Designing a nanobody against a DUF1232 domain-containing protein

The target is a DUF1232 domain-containing protein from Pseudomonadota, possibly just one domain of it: MTSIYFEDLAERYSSEIDDLRSDSEGKDVLKKRLQEKRQSFEYLMPMLEEAPEMVAPAFHGAFKLNDRKMLDKASRSTPGMPGFPRWKELAKTLVIAPWALPLIDACLNADEADGDAFLVTTVVLEWLLTEDLRRPQAASAVDDEDEDDSEDLSESGEGWMSEQGFDAIDR

The starting binder is a nanobody of 117 residues: QLQLVESGGGLVQAGGSLRLSCTASGSVYLMGWFRQGPGKEREFVASIGRRSDKRYYVDSVKGRFTISRDNAKNTLYLQMNSLKSEDTAVYYCAAIVSLSSGGFDHWGKGTRVTVSS

Predicted starting complex, target first:
């Protein structure tokens, strides 16, 4: 399962994203607050190791995650231990938004070792945030946990075999 | 609520040194120094982590300035060496107190540093 490192950190990360999302009136201000964090990004470099959950939100939405096996393996490890990949290796599996490239450079320039571990940690946190949407997940709602079987009122496109990819039967 | 009080500013000749202090009245996540020169926008100088000695500096002060802290006294320091006339500014202590702020959200009143030729 997830390591103690990622269990603790993922909970704090999820709380940080939730705190950034809503103001005191419940308005969704996530986009605005993420932009503010990105504008102040360089000032946060001392926290890469000690409080990655404070810095990682700057990358929210920056990555498309493709290698679930590598991410699952990384989530069971901790920086510096077997199973925790180098940034260079993980980055080859990602689609990275162009706006995130200067932020990535800032992390690596601030401290190569801490920046490398932080960037890997950040991608794993984003992946776990997606997996957390399935809690309590082994249950029916999100089994194998990313199948679309479970989201149904509008049921897996069942209502429309006609138009969707498997609905090629009918015009 | 949170108070940040700077001290240690003054007049110094180019090539000289000064040490600034900032005492915080409560807990913070990150502390740092900013400065505002005559007719300029406020700019970042340095920041330091709360638990680690990890430090970050703007390029123009690297090698000349050292940020540090004393957690027992809840005090932040900026040692400024090899001062240049372009270092003339009001120096502000700043802190990140709120997780949701996105940046530094508390500021001191500043301490003036003048570097003469």
């Amino acid at each position: 399962m997830t390591s103690i490192y990622f269990e603790d950190l993922a909970e704090r990360y999820s709380s940080e994203i939730d705190d950034l999302r809503s103001d005191s009136e419940g308005k969704d201000v996530l986009k605005k607050r993420l932009q503010e964090k990105r504008q102040s990004f360089e000032y946060l470099m001392p926290m890469l190791e000690e409080a990655p959950e404070m810095v990682a939100p700057a990358f929210h939405g920056a990555f498309k995650l493709n290698d679930r096996k590598m991410l699952d393996k990384a989530s069971r490890s901790t920086p510096g231990m077997p199973g925790f990949p180098r940034w260079k290796e993980l980055a080859k599996t990602l689609v990275i938004a162009p706006w995130a490239l200067p932020l990535i450079d800032a992390c690596l320039n601030a401290d190569e070792a801490d920046g490398d571990a932080f960037l890997v940690t950040t991608v794993v946190l984003e992946w776990l945030l997606t997996e957390d949407l399935r809690r309590p997940q082994a249950a029916s709602a999100v089994d194998d946990e990313d199948e679309d079987d479970s989201e149904d009122l509008s049921e897996s496109g069942e209502g429309w075999m006609s138009e969707q990819g498997f609905d090629a039967i009918d015009r | 609520q949170l108070q940040l009080v700077e001290s240690g500013g003054g007049l110094v000749q180019a090539g000289g040194s000064l040490r600034l202090s900032c005492t915080a009245s409560g807990s913070v996540y990150l502390m740092g120094w900013f400065r505002q020169g005559p007719g300029k926008e406020r700019e970042f100088v340095a920041s330091i982590g709360r638990r680690s000695d990890k430090r970050y500096y703007v390029d123009s002060v690297k090698g000349r300035f050292t940020i540090s802290r004393d957690n027992a006294k809840n005090t932040l320091y900026l040692q400024m060496n090899s001062l240049k006339s372009e270092d003339t500014a009001v120096y502000y202590c700043a802190a990140i107190v709120s997780l949701s702020s996105g940046g530094f959200d508390h500021w001191g009143k500043g301490t003036r540093v003048t570097v003469s030729s």

The site is mostly helical. Target residues Tyr43, Leu44, Met45, Pro46, Met47 and Met54 offer a largely hydrophobic surface, accompanied by the acidic Glu42, Glu50, Asp111 and Asp114. Numbering runs sequentially along each chain and follows no antibody scheme. Every structure and every effect on binding described here is computed rather than measured. Each mutant is compared with the incumbent, the best design so far.

If tryptophan is put in place of the binder's Phe104, binding is predicted to go down sharply. Phe104 rests against target Tyr43, whereas the mutant cannot be placed reliably on the target. The larger indole may not fit where a phenyl ring does. The starting design remains the incumbent.

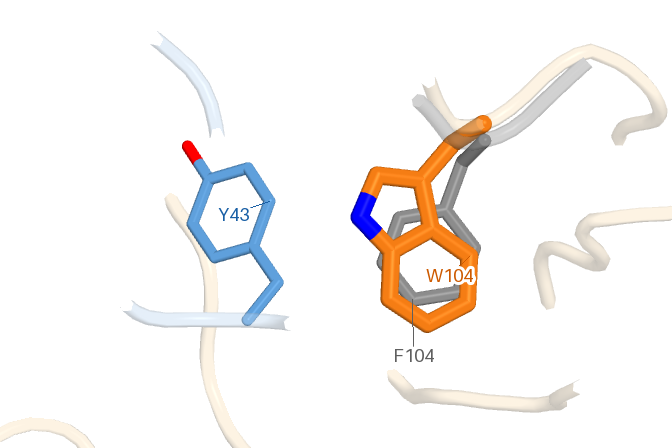
Tryptophan (orange) in place of binder Phe104 (gray), with target Tyr43 (blue), the mutant laid onto the earlier design's pose. Only one of the repeated predictions is pictured each time, with dashes for its possible hydrogen bonds; a bond that most other predictions lack is treated as absent in the text.

The binder with threonine in place of Ser47 is expected to bind less avidly than the incumbent. Ser47 hydrogen-bonds to the backbone of target Tyr43. Threonine keeps a hydroxyl, but its extra methyl may crowd this close approach, although the mutant's modelled position is too uncertain to tell. Serine stays.

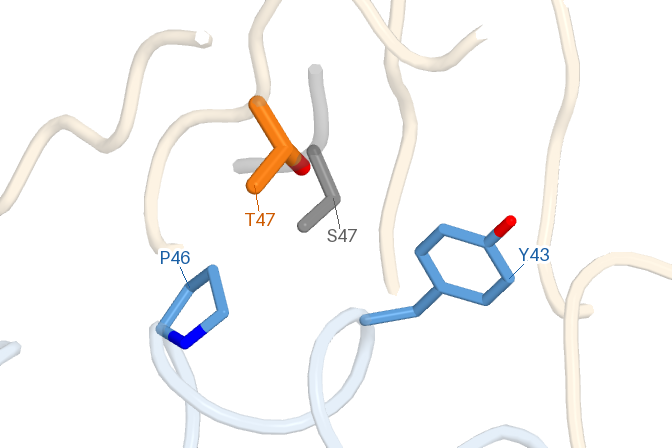
Threonine in place of binder Ser47, with target Tyr43 and Pro46.

If you put leucine in place of Ile48 in this binder, predicted binding goes down a long way. Ile48 only grazes target Pro46, and no dependable complex emerges with leucine. So slight a contact does not explain the loss. The edit is dropped.

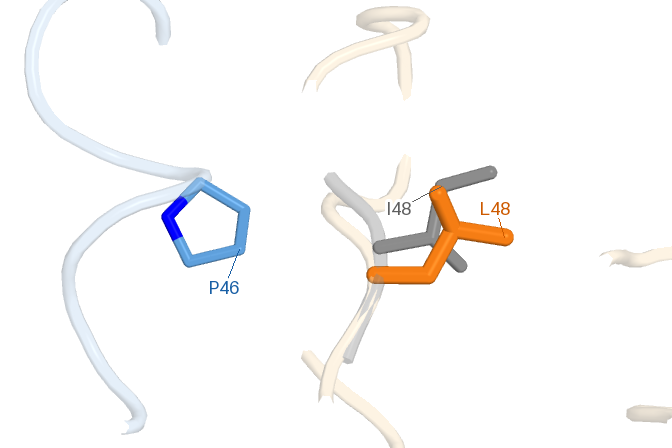
Leucine in place of binder Ile48, with target Pro46.

Here's what methionine in place of Ser47 does to this binder: it greatly lowers predicted affinity. Methionine lacks the hydroxyl that can bond to the backbone of target Tyr43, and it needs much more room. Either could matter, as the mutant has no well-defined placement. Ser47 is kept.

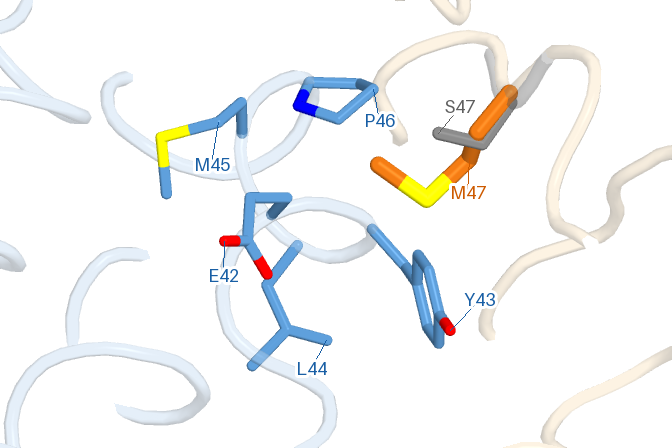
Methionine in place of binder Ser47, laid onto the earlier design's pose, with target Glu42 through Pro46.

Following two edits together, alanine in place of Leu30 and tyrosine in place of Leu99, predicted binding is much reduced. Binder Leu30 lies against target Leu44, Pro46 and Met47, and binder Leu99 against target Met54. Alanine removes hydrophobic surface, while tyrosine brings a rigid ring with a polar tip. The new contacts are uncertain and the two effects cannot be separated. Neither edit goes forward.

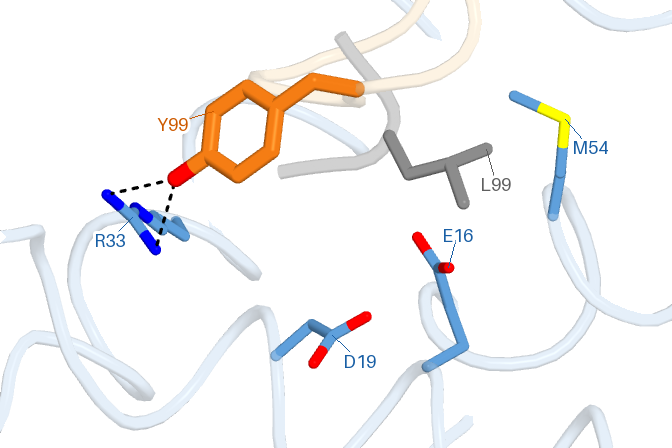
Tyrosine in place of binder Leu99, with target Glu16, Asp19, Arg33 and Met54.

The mutant with isoleucine in place of Ser47 is predicted to bind far less strongly. It finds no convincing position on the target, and its branched hydrocarbon side chain cannot reproduce serine's hydrogen bond to target Tyr43. Threonine, methionine and isoleucine are all larger than serine, and the one with a hydroxyl costs least, suggesting that both size and hydrogen bonding count. The incumbent stands.

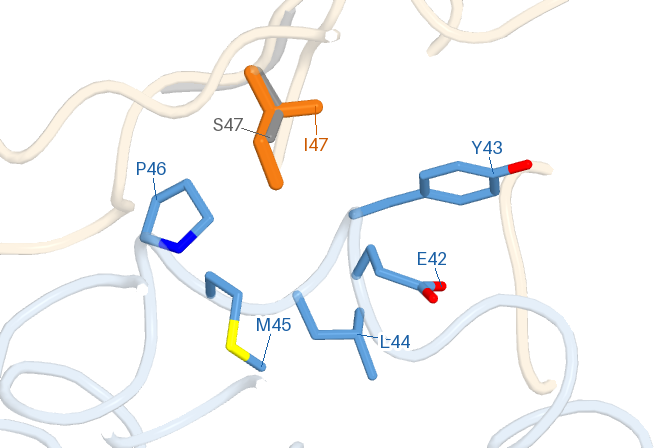
Isoleucine in place of binder Ser47, laid onto the earlier design's pose, with target Glu42 through Pro46.

If alanine is put in place of the binder's Lys54, binding is expected to fall steeply. Lysine does two jobs here, leaning on target Pro46 and forming salt bridges with target Asp111 and Asp114. Alanine has neither the reach nor the charge, which plausibly accounts for the loss, though how this mutant would sit is unresolved. Lys54 stays.

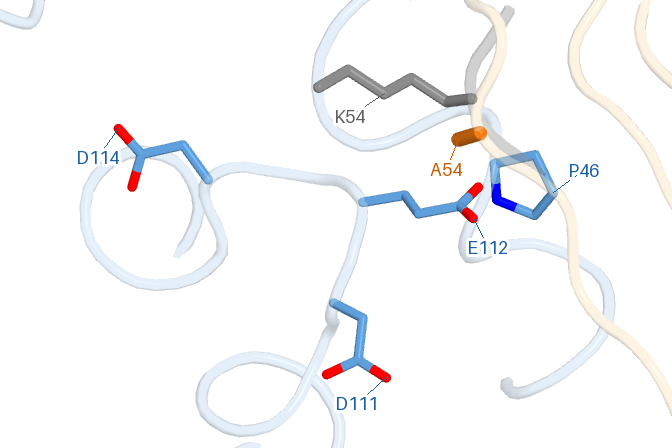
Alanine in place of binder Lys54, with target Pro46, Asp111, Glu112 and Asp114.

The binder with threonine in place of Val28 and methionine in place of Leu99 should, by prediction, bind more avidly than the incumbent. Position 28 makes no lasting target contact before or after, and Met99 lies against target Met54 as leucine did. The gains appear elsewhere: binder Ser47 meets target Pro46, binder Ser100 meets target Asp19, and binder Gly102 forms a backbone-to-backbone hydrogen bond with target Lys37. Flexible, unbranched methionine may let its loop settle closer, but neither edit can be credited alone. Both pass into the new incumbent.

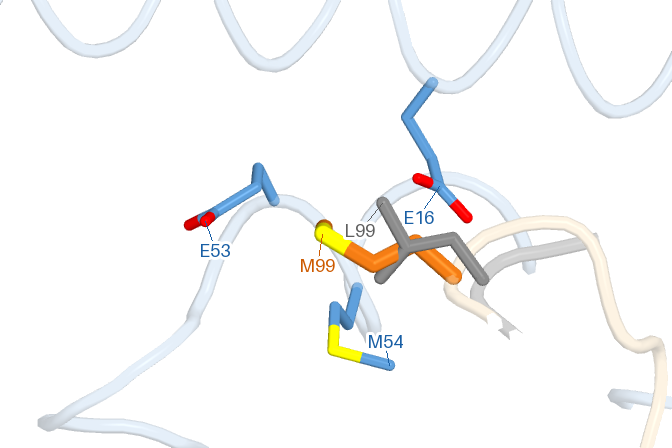
Methionine in place of binder Leu99, with target Glu16, Glu53 and Met54.

If you put tyrosine in place of Arg51 in this binder, computed binding goes down. Arg51 holds target Glu50 through its own backbone and also through a side-chain hydrogen bond to that residue's backbone. Tyrosine keeps only the first. Losing the second, along with a positive charge beside an acidic loop, is a likely cause. Arginine is retained.

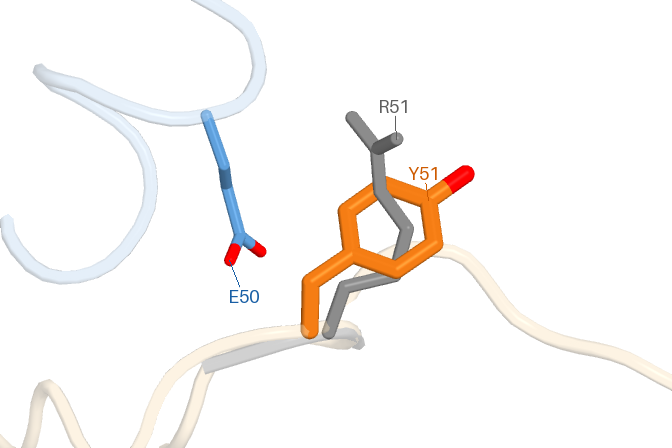
Tyrosine in place of binder Arg51, with target Glu50.

Here's what tryptophan in place of Arg50 and serine in place of Lys54 do to this binder: together they lower predicted affinity a great deal. Position 50 keeps its backbone hydrogen bond to target Glu50. Ser54 still touches target Pro46, but trades the salt bridges to target Asp111 and Asp114 for a hydrogen bond to the backbone of target Glu112. Binder Tyr56 also parts from target Ala110. The result fits the earlier cost of removing Lys54, though tryptophan may contribute. Both edits are discarded.

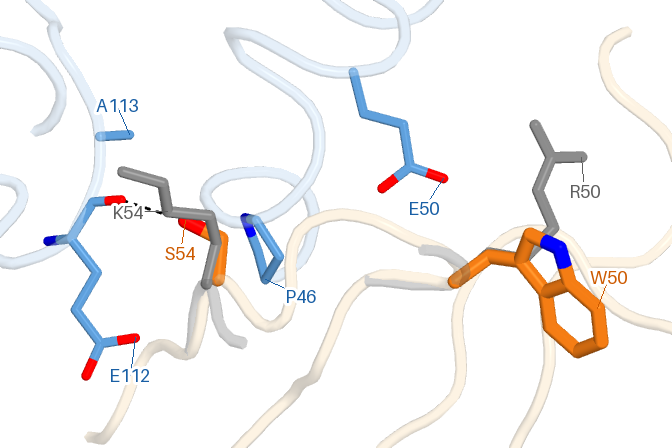
Serine in place of binder Lys54 and tryptophan in place of binder Arg50, the old binder laid onto the new pose, with target Pro46, Glu50, Glu112 and Ala113.

With leucine in place of the binder's Tyr29, predicted binding is enhanced. In the incumbent, Tyr29 sits against target Met54, whereas leucine merely brushes target Met47. Binder Leu30 and Ile96 now reach Met54, and binder Met99 reaches target Ala51. In exchange, binder Phe44, Ser47 and Ser100 lose their contacts with target Glu42, Pro46 and Asp19, respectively. Removing the ring may let several aliphatic side chains gather around Met54, so an edit can help through its neighbours. This mutant becomes the incumbent.

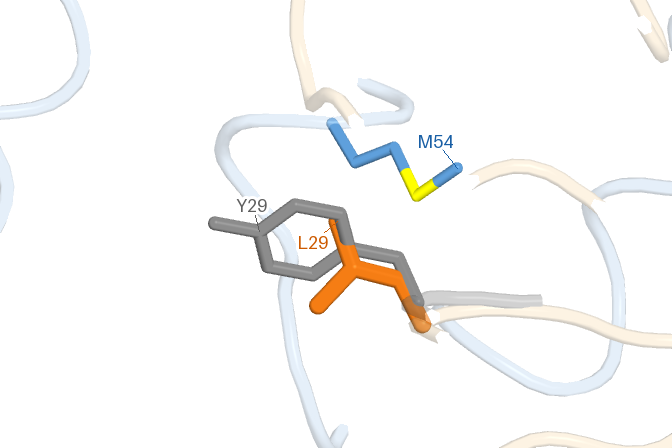
Leucine in place of binder Tyr29, with target Met54.

The mutant with leucine in place of Ile48, now made on this incumbent, is predicted to bind less strongly. Either side chain only skims target Pro46. Elsewhere, binder Leu29 takes over from Leu30 against target Met54, binder Arg51 loses a salt bridge to target Glu50, and binder Met99 leaves target Ala51. The altered branching probably acts indirectly, through the nanobody's own packing. Ile48 remains.

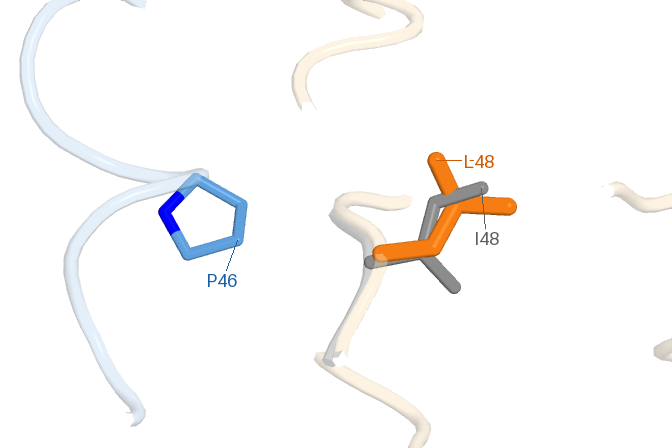
Leucine in place of binder Ile48, with target Pro46.

If tyrosine is put in place of the binder's Gly49, binding is predicted to drop markedly. Glycine scarcely reaches target Pro46, Met47 and Glu50, while tyrosine presses against all of them, and binder Lys54 gains a salt bridge to target Glu49. However, binder Arg51 loses its hydrogen bonds with target Glu50, and binder Leu30 comes off target Met54. The ring seems to act as a wedge, making contacts at the expense of more valuable ones. Glycine stays.

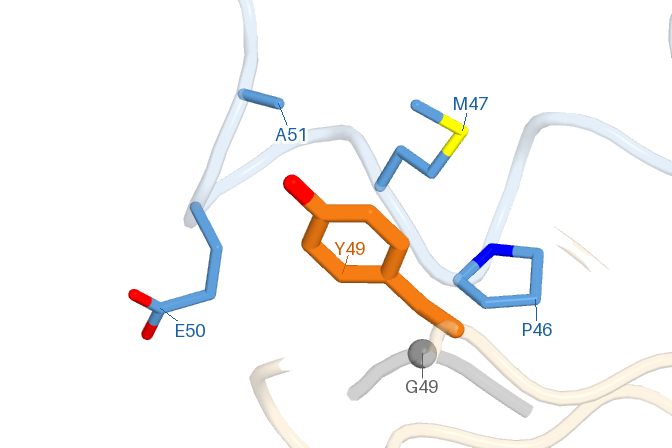
Tyrosine in place of binder Gly49, with target Pro46, Met47, Glu50 and Ala51.

The binder with valine in place of Gly102 is expected to bind more avidly than the incumbent. Glycine makes only glancing contact with target Glu36 and Lys37. Valine nestles against target Arg33 and Glu36, and its backbone hydrogen-bonds to target Tyr43. Binder Phe44, Met99 and Ser100 also pick up target Glu42, Glu16 and Leu20, respectively. Charged side chains have hydrocarbon stems that can accommodate a small hydrophobic partner, and valine may also steady a loop that glycine leaves floppy. The edit is carried forward.

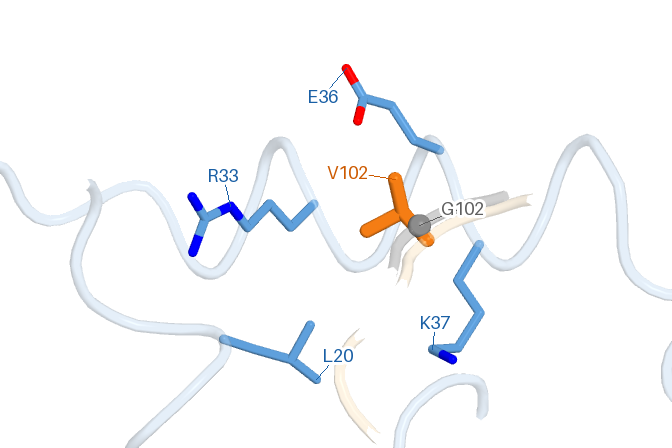
Valine in place of binder Gly102, with target Leu20, Arg33, Glu36 and Lys37.

If you put proline in place of Met99 in this binder, predicted binding roughly stays put. Methionine touches target Glu16, Ala51, Glu53 and Met54, of which proline keeps Glu16 and Met54. Perhaps a stiffer backbone offsets the shorter reach, or the lost contacts matter little. The incumbent keeps Met99.

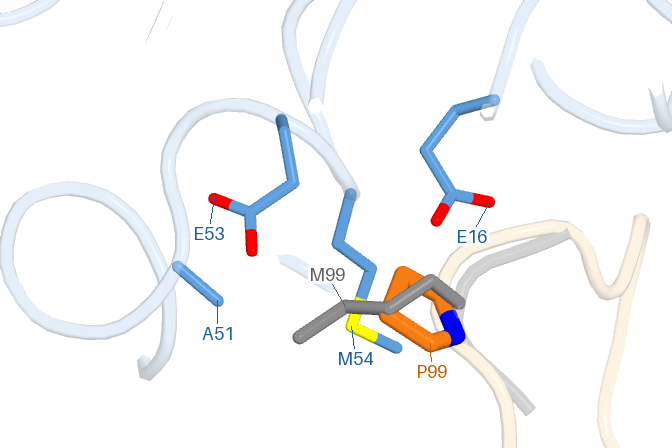
Proline in place of binder Met99, with target Glu16, Ala51, Glu53 and Met54.

The best design overall carries threonine in place of Val28, leucine in place of Tyr29, methionine in place of Leu99 and valine in place of Gly102. It is predicted to bind far better than the starting nanobody, and its interface is modelled with confidence.

Its sequence is: QLQLVESGGGLVQAGGSLRLSCTASGSTLLMGWFRQGPGKEREFVASIGRRSDKRYYVDSVKGRFTISRDNAKNTLYLQMNSLKSEDTAVYYCAAIVSMSSVGFDHWGKGTRVTVSS

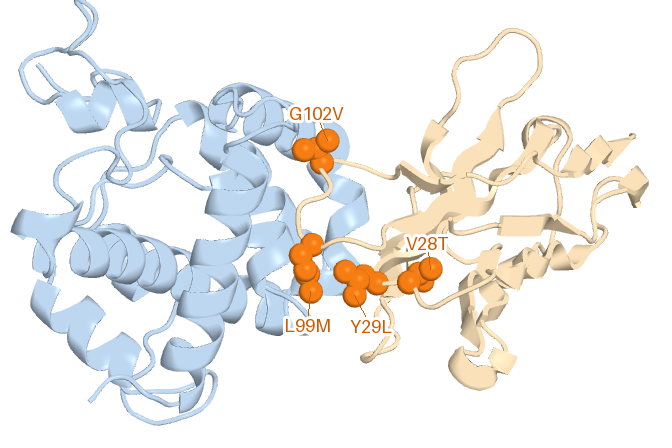
The whole final complex, with the target pale blue, the binder pale orange and the side chains that differ from the start as orange spheres.

The predictions favor a binder that covers the target's hydrophobic surface without crowding it. Around target Tyr43, that means phenylalanine at binder position 104 and a small hydroxyl, serine, at 47. Binder Leu30, Phe44, Tyr56 and Ile96 complete the modelled packing, though none is tested alone. Near target Met54, leucine is preferred to tyrosine at binder position 29, and methionine and proline serve about equally at 99. Valine at binder position 102 extends the interface to target Arg33 and Glu36.

Against the acidic residues, the predictions favor long, positive side chains: binder Lys54 toward target Asp114, and binder Arg51 beside target Glu50, which the backbone of binder residues 50 to 52 grips. They argue against extra bulk at binder positions 47, 49 and 104, against leucine in place of Ile48, and against giving up the charge at 51 or 54.